User: I'm looking at a 94-residue minibinder against a PDZ domain-containing protein from Acidipila sp. EB88. How does the starting design sit on it?
Target sequence: MAEFFGVHTRGGLLVTVVNAGSPAANAGLAAGDVIVRASNRPVNSRSALAHAIRIGKGDAIPLAVLRDHREFILTLLPEKRKKF
Starting binder sequence: SSEEEEEEEEDEDLTIDEMERRVIRFLEDLMRGRPVPPPVFRMPESLMSPRALDIMRRYFRRFDEMRRRGASVEEVRRAAREMFRELREALRQQ

Expert: PDZ domains typically bind peptides by pairing them with an edge strand, and this binder is modelled doing something similar. Its strand 1, Pro39 to Met43, forms backbone hydrogen bonds with the target's Gly12, Leu14 and Thr16. Val40 packs on the target's Leu13, Val15 and Arg46. Helix 2 lies alongside: Leu53 packs on Val34, Phe60 on Leu14, Thr16 and Ala31, while Asp54 hydrogen-bonds to His69 and Arg57 forms a salt bridge with Asp68. Every pose and outcome we discuss is a structure model's prediction, and none has been tested in the lab.

User: Is the Glu45→Asp/Asp54→Glu/Phe60→His variant predicted to be the better binder here?

Expert: No, it is predicted far worse, so the parent sequence stays. In the parent, Glu45, in a loop, packs on the target's Arg10, and on helix 2 Asp54 bonds to His69 while Phe60 covers Leu14, Thr16 and Ala31. The model can't place the variant reliably, so its new contacts can't be read. One possible factor is that histidine is smaller and more polar than phenylalanine on a largely greasy patch, but the three mutations can't be separated.

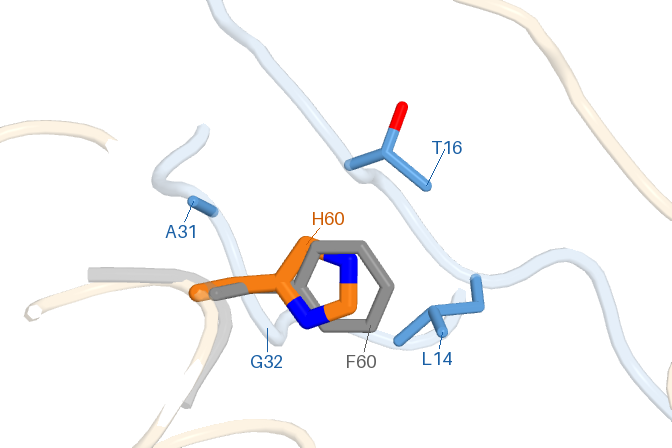
Phe60→His on the binder, with the old side chain gray, the new one orange, and the target's Leu14, Thr16, Ala31 and Gly32 blue. Here and below, any dashes link polar atoms that lie close in one sampled model; only those that persist from model to model count as bonds in the text.

User: If Glu10→Asp/Phe41→Lys/Met48→Thr/Leu53→Met were made, would binding to the target suffer?

Expert: Yes, binding is predicted to suffer, and the parent sequence is kept. The whole pose shifts. Strand residue 41 now pairs through its backbone with the target's His8 instead of Leu14, and Pro39 loses its hydrogen bonds to Thr16. Loop residue Asp10 no longer reaches Ser47, and Thr48, also in a loop, gives up Met48's packing on Gly11 and Val34 for a faint touch on Arg10. On helix 2, Met53 packs on Leu14 rather than Val34. Threonine's smaller side chain may leave that loop poorly anchored, though no single mutation can be blamed.

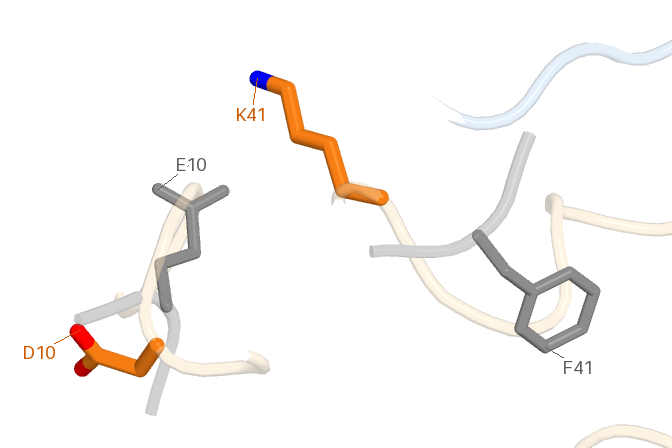
Phe41→Lys and Glu10→Asp, with the old binder laid onto the new pose and no target residue close enough to be drawn.

User: When comparing with the parent sequence, has the Met43→Val version improved binding to the target?

Expert: Yes, predicted binding improves, and Val43 is carried forward. This is a lone mutation, so the gain belongs to it. Residue 43 sits on strand 1, and its backbone pairing with the target's Gly12 survives, as does packing on Gly12 and Leu14. Only methionine's contact with Val34 goes. The smaller valine probably fits well enough beside Gly12 and Leu14 for that loss not to matter.

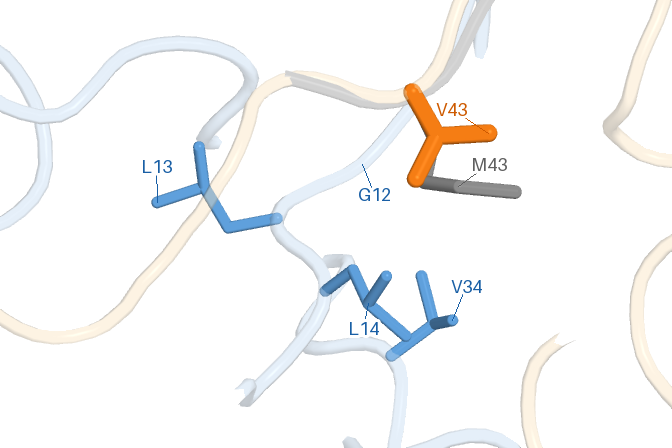
Met43→Val on binder strand 1, near the target's Gly12, Leu13, Leu14 and Val34.

User: Would the Asp11→Thr/Val40→Ile/Asp64→Ser/Arg67→His variant hurt the binder's grip on the target?

Expert: Yes, it is expected to weaken binding, so the Val43 parent stays. Ile40, on strand 1, actually keeps valine's contacts with Leu13, Val15 and Arg46 and adds Phe84. The visible loss is on helix 2, where Arg67 hydrogen-bonds to the target's Asn19 and His67 makes no steady contact. Histidine may be too short to reach. Residue 64, also on helix 2, only grazes the target either way, and loop residue 11 doesn't touch it. The mutations came together, so the cause stays open.

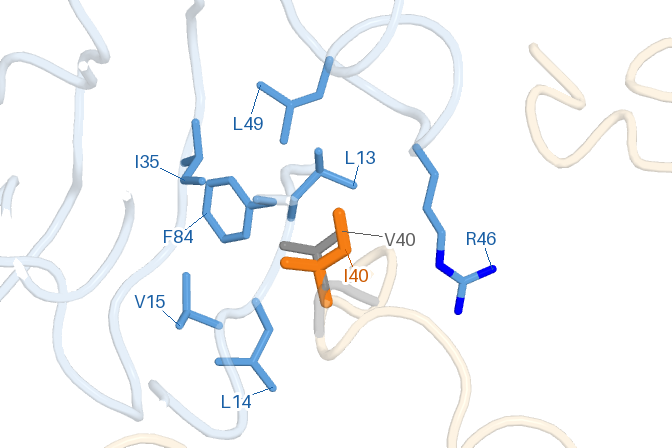
Val40→Ile on binder strand 1, with the target's Leu13, Leu14, Val15, Ile35, Arg46, Leu49 and Phe84.

User: Is the Arg61→Ser variant predicted to be the better binder?

Expert: No, the two are predicted comparable, and the parent sequence is kept. Arg61, on helix 2, only brushes the target's Ala31 in this parent, and Ser61 does the same. With no charge pairing at stake here, trimming the side chain probably costs little.

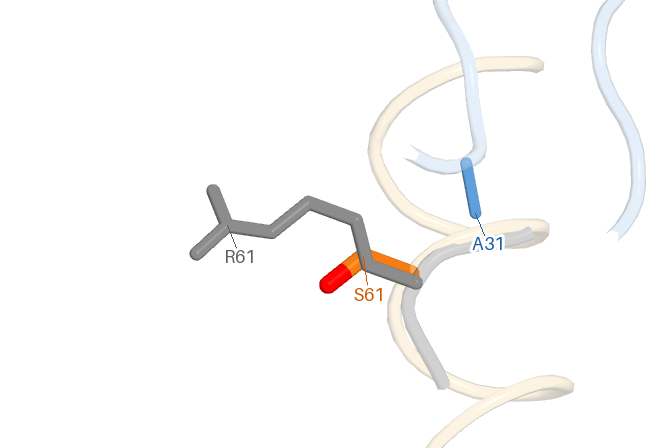
Arg61→Ser on binder helix 2, beside the target's Ala31.

User: If Asp64→Tyr were made, would binding suffer?

Expert: Yes, by prediction it would, and Asp64 stays. On helix 2, the aspartate lightly touches the target's Val17, Val18 and Ala31. The tyrosine makes no steady contact at all. The bulky ring apparently finds no place to settle in this parent.

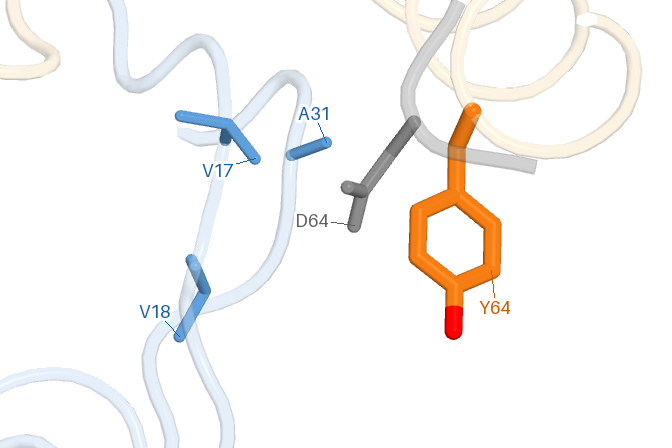
Asp64→Tyr on binder helix 2, with the target's Val17, Val18 and Ala31.

User: When comparing with the parent sequence, has the Phe41→Tyr/Val43→Tyr/Met56→Tyr/Arg57→Gln version improved binding?

Expert: No, predicted binding declines sharply, and the parent sequence stands. The pose shifts and the strand pairing comes apart: residues 41 and 43 lose their backbone bonds to the target's Leu14 and Gly12, and Pro39 loses those to Thr16. On helix 2, Tyr56 only grazes Leu14, as Met56 did. Gln57 hydrogen-bonds to the backbone of Gly32 and Leu66, but being uncharged it can't replace arginine's salt bridge with Asp68, which Arg61 takes over. Bulky tyrosines on the strand may be what disturbs the fit, though the set can't be untangled.

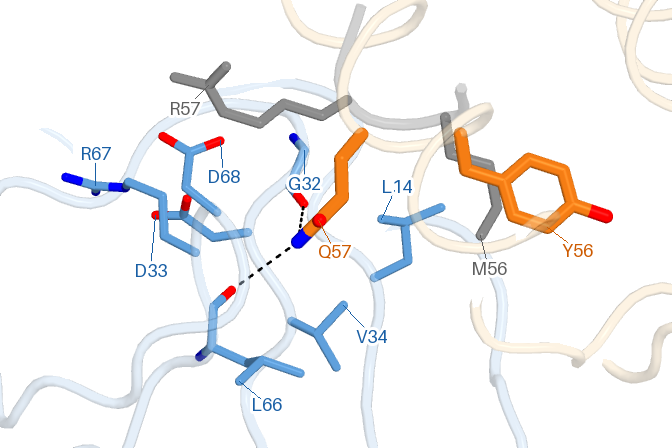
Arg57→Gln and Met56→Tyr on binder helix 2, near the target's Leu14, Gly32, Asp33, Val34, Leu66, Arg67 and Asp68.

User: Would the Arg42→Lys/Pro50→Ile/Asp64→Leu variant hurt the binder's grip?

Expert: Yes, it is predicted to weaken binding, so the parent sequence stays. The contacts don't explain why. On helix 2, Ile50 packs on the target's Phe4 and His69, where Pro50 barely met His69, and Leu64 packs on Val17. The one visible loss is on strand 1, where Arg42 packs on Asn44 and Lys42 touches it only lightly. More greasy contact evidently doesn't guarantee a better prediction.

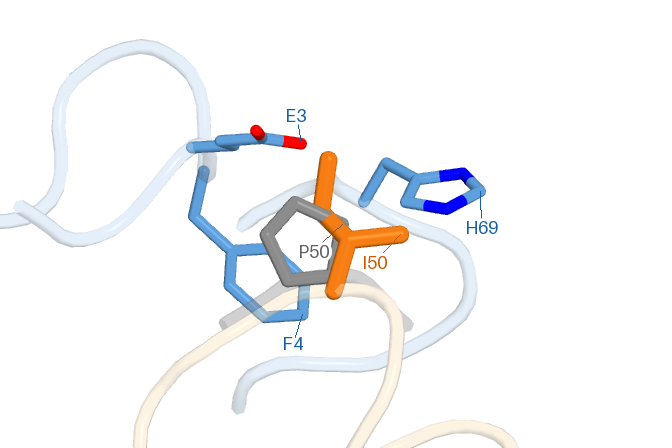
Pro50→Ile on binder helix 2, with the target's Glu3, Phe4 and His69.

User: Is the Pro39→Thr/Phe41→Lys/Arg57→Gly variant predicted to be the better binder?

Expert: Yes, it is predicted better, and all three mutations join the parent sequence. On strand 1, Thr39 keeps proline's backbone bonds to the target's Thr16 and its packing on Val17. Lys41 keeps the pairing with Leu14 and now packs on Thr16; its long chain may suit that partly polar spot. On helix 2, Gly57 gives up the salt bridge with Asp68, evidently a tolerable loss in this combination. Which mutation helps most is unknown.

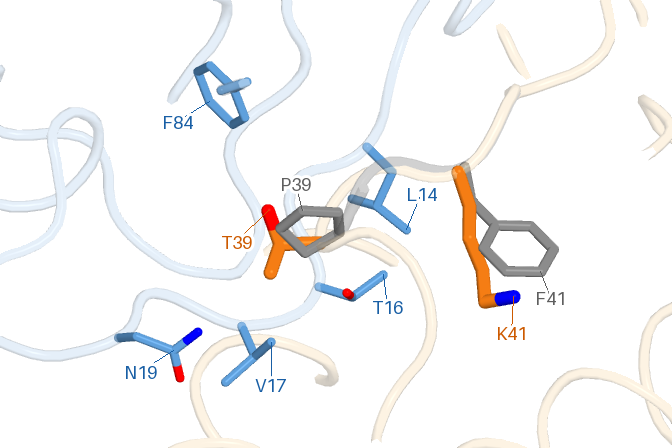
Pro39→Thr and Phe41→Lys on binder strand 1, near the target's Leu14, Thr16, Val17, Asn19 and Phe84.

User: If Phe26→Val/Thr39→Val/Lys41→Leu were made, would binding suffer?

Expert: Yes, binding is predicted to suffer, and the parent sequence keeps Phe26, Thr39 and Lys41. Val26, on helix 1, only grazes the target's Thr16, where phenylalanine packs on it. On strand 1, Val39 retains every contact of Thr39, while Leu41 keeps its pairing with Leu14 but no longer packs on Thr16. Losing polar character at both strand positions may count against the variant, but the mutations came as a group.

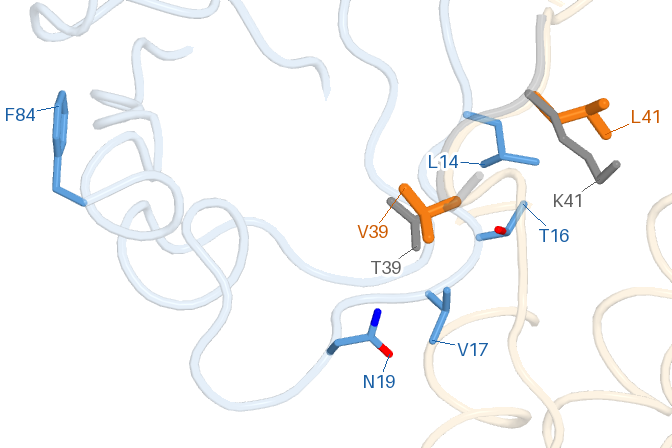
Thr39→Val and Lys41→Leu on binder strand 1, with the target's Leu14, Thr16, Val17, Asn19 and Phe84.

User: When comparing with the parent sequence, has the Val36→Met version improved binding?

Expert: No, predicted binding is on a par, and Val36 stays. This loop residue has no steady contact with the target before or after, so the larger side chain probably has nothing to grip in this setting. Around it, packing on the target's Val17 merely changes hands: Leu30 gains it, Thr39 and Arg67 lose it.

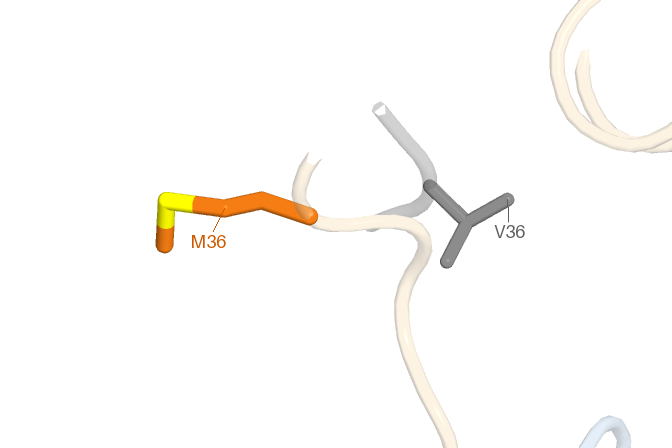
Val36→Met in a binder loop, with no target residue close enough to be drawn.

User: Would the Leu53→Val variant hurt the binder's grip?

Expert: No, binding is predicted to hold steady, and the parent sequence keeps Leu53. On helix 2, the leucine packs on the target's Phe5 and Val34, while the shorter valine packs on Leu66 instead. Both are greasy side chains against a greasy patch, which probably explains the tie.

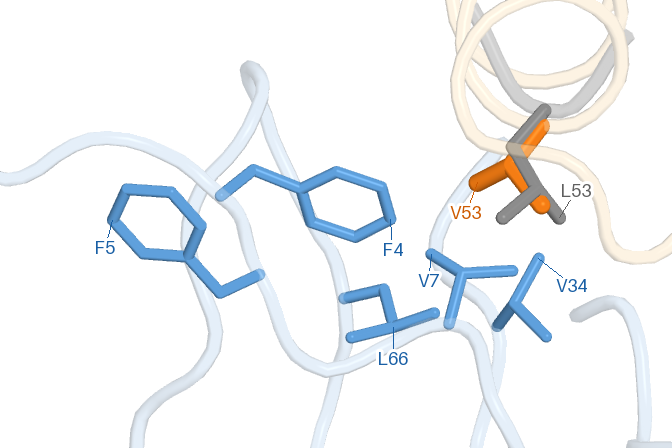
Leu53→Val on binder helix 2, with the target's Phe4, Phe5, Val7, Val34 and Leu66.

User: Is the Phe26→Ser/Thr39→Phe/Arg61→Tyr/Asp64→Ile variant predicted to be the better binder?

Expert: No, it is predicted far worse, and the parent sequence stays. No trustworthy placement emerges, so only the old contacts can be discussed. Phe26, on helix 1, packs on the target's Thr16; Thr39, on strand 1, bonds to Thr16 through its backbone. On helix 2, Asp64 packs on Ala31, and Arg61 now holds the salt bridge with Asp68. Tyrosine has no positive charge to keep that bridge, one plausible factor among four mutations.

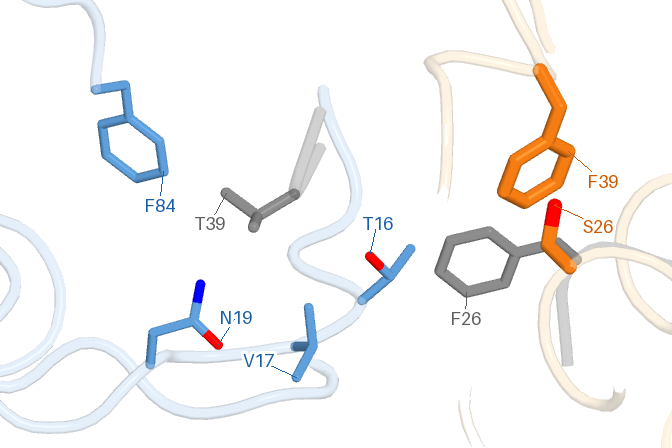
Thr39→Phe and Phe26→Ser, with the variant laid onto the earlier design's pose near the target's Thr16, Val17, Asn19 and Phe84.

User: If Glu8→Ala/Lys41→Arg/Leu53→Pro/Arg67→Lys were made, would binding suffer?

Expert: Yes, it is predicted to suffer, so the parent sequence is unchanged. Arg41, on strand 1, keeps the backbone pairing with the target's Leu14 but loses lysine's packing on Thr16. On helix 2, Pro53 packs on Leu66 rather than Phe5 and Val34, and Lys67 loses arginine's packing on Val17. Met48 also leaves Val34, so thinner greasy cover there may contribute. Loop residue 8 touches nothing steadily, and the individual effects remain mixed together.

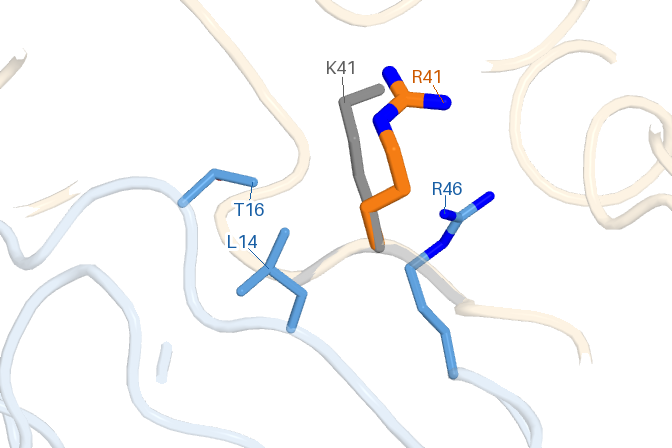
Lys41→Arg on binder strand 1, beside the target's Leu14, Thr16 and Arg46.

User: When comparing with the parent sequence, has the Glu3→Lys/Glu7→Asp/Gly57→Pro/Arg61→Asp version improved binding?

Expert: No, predicted binding drops sharply, and the parent sequence stays. The clearest change is on helix 2: Arg61 pairs with the target's Asp68, and Asp61 only brushes Ala31. Placing a negative charge near another negative charge probably hurts. Pro57, on the same helix, packs on Gly32, which Gly57 only skims. In the loop before helix 1, residue 3 makes no steady contact and residue 7 grazes Arg46 either way. The mutations still can't be scored separately.

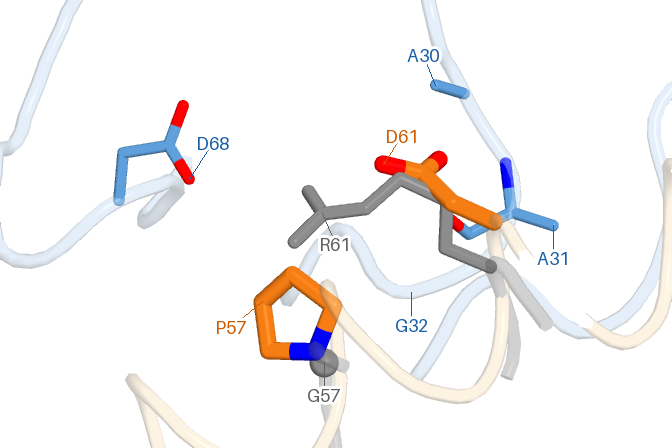
Gly57→Pro and Arg61→Asp on binder helix 2, with the target's Ala30, Ala31, Gly32 and Asp68.

User: Would the Phe26→Val/Val36→Met/Pro38→Thr/Asp64→Tyr variant hurt the binder's grip?

Expert: No, it is predicted to improve it, and all four mutations enter the parent sequence. In the loop before strand 1, Pro38 packs on the target's Arg46; Thr38 instead hydrogen-bonds to Ser22 and the backbone of Asn19, and packs on Val18 and Ala24. Nearby, Met36 now packs on Val17, and its backbone bonds to Asn19. On helix 2, Tyr64 bonds to the backbone of Thr16 and packs on Ala31. Val26, on helix 1, merely grazes Thr16 and Val17. Threonine's polar group probably helps at 38, but the gain belongs to the set.

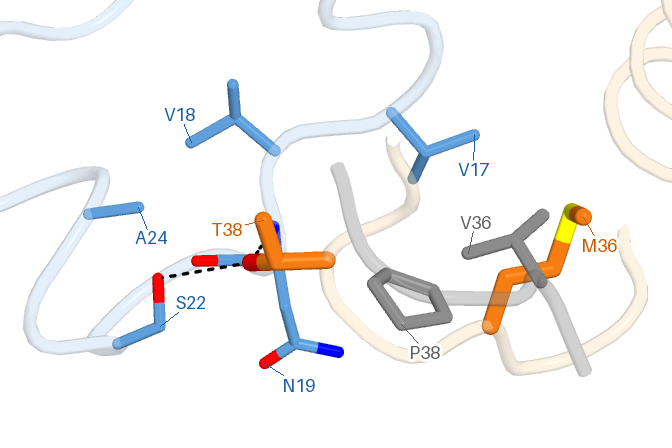
Pro38→Thr and Val36→Met, with the old binder laid onto the new pose near the target's Val17, Val18, Asn19, Ser22 and Ala24.

User: Is the Glu5→Tyr/Glu8→Asp/Tyr64→Ala variant predicted to be the better binder?

Expert: No, it is predicted comparable, and the parent sequence keeps Tyr64. Ala64, on helix 2, is too small to keep tyrosine's hydrogen bond to the target's Thr16 or its packing on Ala31. Loop residues 5 and 8 make no steady contact before or after. Tyr64 therefore looks less essential than its contacts suggest, unless another mutation in the set masks a cost.

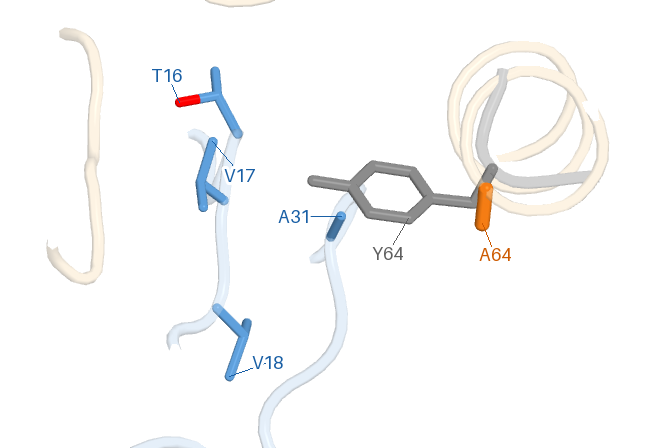
Tyr64→Ala on binder helix 2, near the target's Thr16, Val17, Val18 and Ala31.

User: If Thr38→Pro/Thr39→Pro/Lys41→Phe/Val43→Met were made, would binding suffer?

Expert: Yes, badly, by prediction, and the parent sequence stays. The set restores the starting residues at all four positions. Strand 1 still pairs with the target's Gly12, Leu14 and Thr16, and Met43 even regains Val34. But Pro38, in the loop, has no side-chain polar group to replace threonine's hydrogen bonds to Ser22 and Asn19, a likely part of the loss. Pro39 also drops the pairing with Val17, and Phe41 the packing on Thr16. The shares can't be divided.

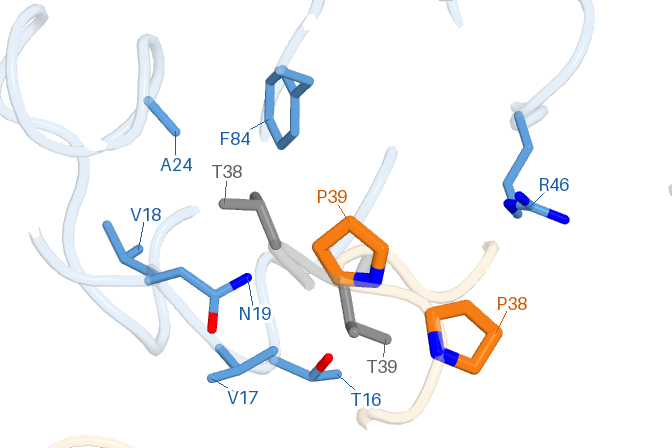
Thr39→Pro and Thr38→Pro, with the target's Thr16, Val17, Val18, Asn19, Ala24, Arg46 and Phe84.

User: When comparing with the parent sequence, has the Leu53→Asp/Asp54→Glu/Phe60→Ala version improved binding?

Expert: No, predicted binding falls steeply, and the parent sequence is kept. All three sit on helix 2, and the model finds no reliable pose. Before the change, Leu53 packs on the target's Val34, Asp54 hydrogen-bonds to His69, and Phe60 covers Leu14, Thr16, Ala31 and Gly32. A charge at 53 and a tiny side chain at 60 probably both suit that greasy surface poorly, but the set doesn't show which matters more.

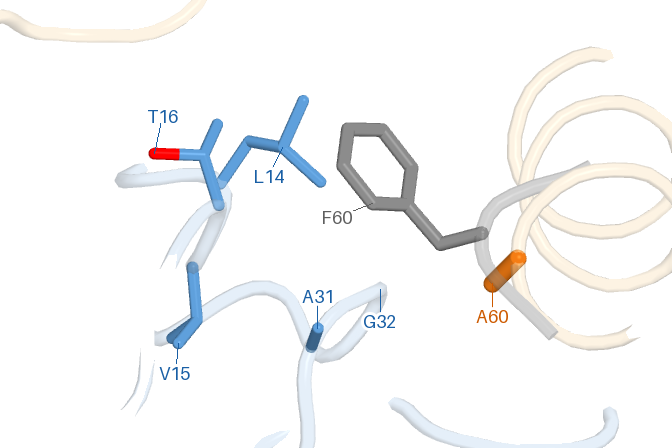
Phe60→Ala, with the variant laid onto the earlier design's pose near the target's Leu14, Val15, Thr16, Ala31 and Gly32.

User: Which sequence comes out best overall?

Expert: The parent sequence from the Phe26→Val/Val36→Met/Pro38→Thr/Asp64→Tyr design, which also carries Thr39, Lys41, Val43 and Gly57. It is predicted to be far better than the start, with a confidently modelled interface.
Final binder sequence: SSEEEEEEEEDEDLTIDEMERRVIRVLEDLMRGRPMPTTVKRVPESLMSPRALDIMGRYFRRFYEMRRRGASVEEVRRAAREMFRELREALRQQ

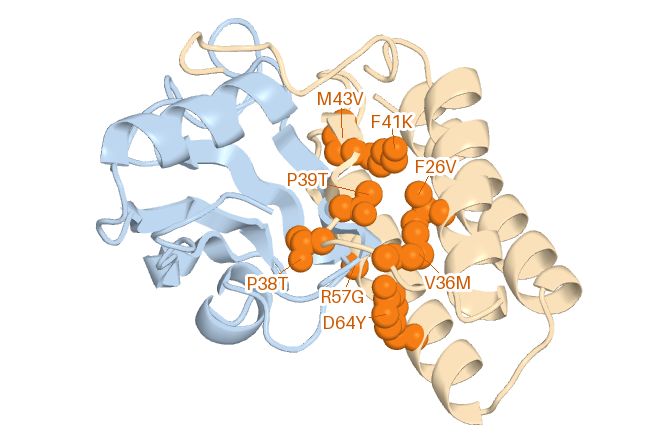
The whole final complex, with the target pale blue, the binder pale orange, and the side chains that differ from the start as orange spheres.

User: So what does this target want from a binder?

Expert: The predictions favor a strand lying along the target's Gly12 to Val17, held by backbone pairing. At 43, a compact valine is the best-supported choice, since that mutation was tested alone. Val40 packs well as it is. Thr39 and Lys41 belong to the best design, and every set that replaces them is predicted worse, though always alongside other mutations. Just before the strand, a small polar threonine at 38 suits Ser22 and Asn19. Met36 makes no difference alone but gains contacts beside Thr38.

On helix 2, keep something greasy at 53, where leucine and valine tie, and a large aromatic at 60. Keep Asp54 facing His69; both sets that lengthen it to glutamate fare far worse, but both also alter Phe60. One arginine should face Asp68: Arg61 can be trimmed while Arg57 does that job, but looks valuable once 57 is glycine. Position 64 depends on context, as tyrosine hurts alone in an earlier parent, yet sits in the best design.

What to avoid, as far as these grouped mutations can show, is bulky tyrosines on the strand, a negative charge near Asp68, a charge against Val34, and small or polar replacements for Phe60. Extra greasy contact alone is no safe guide.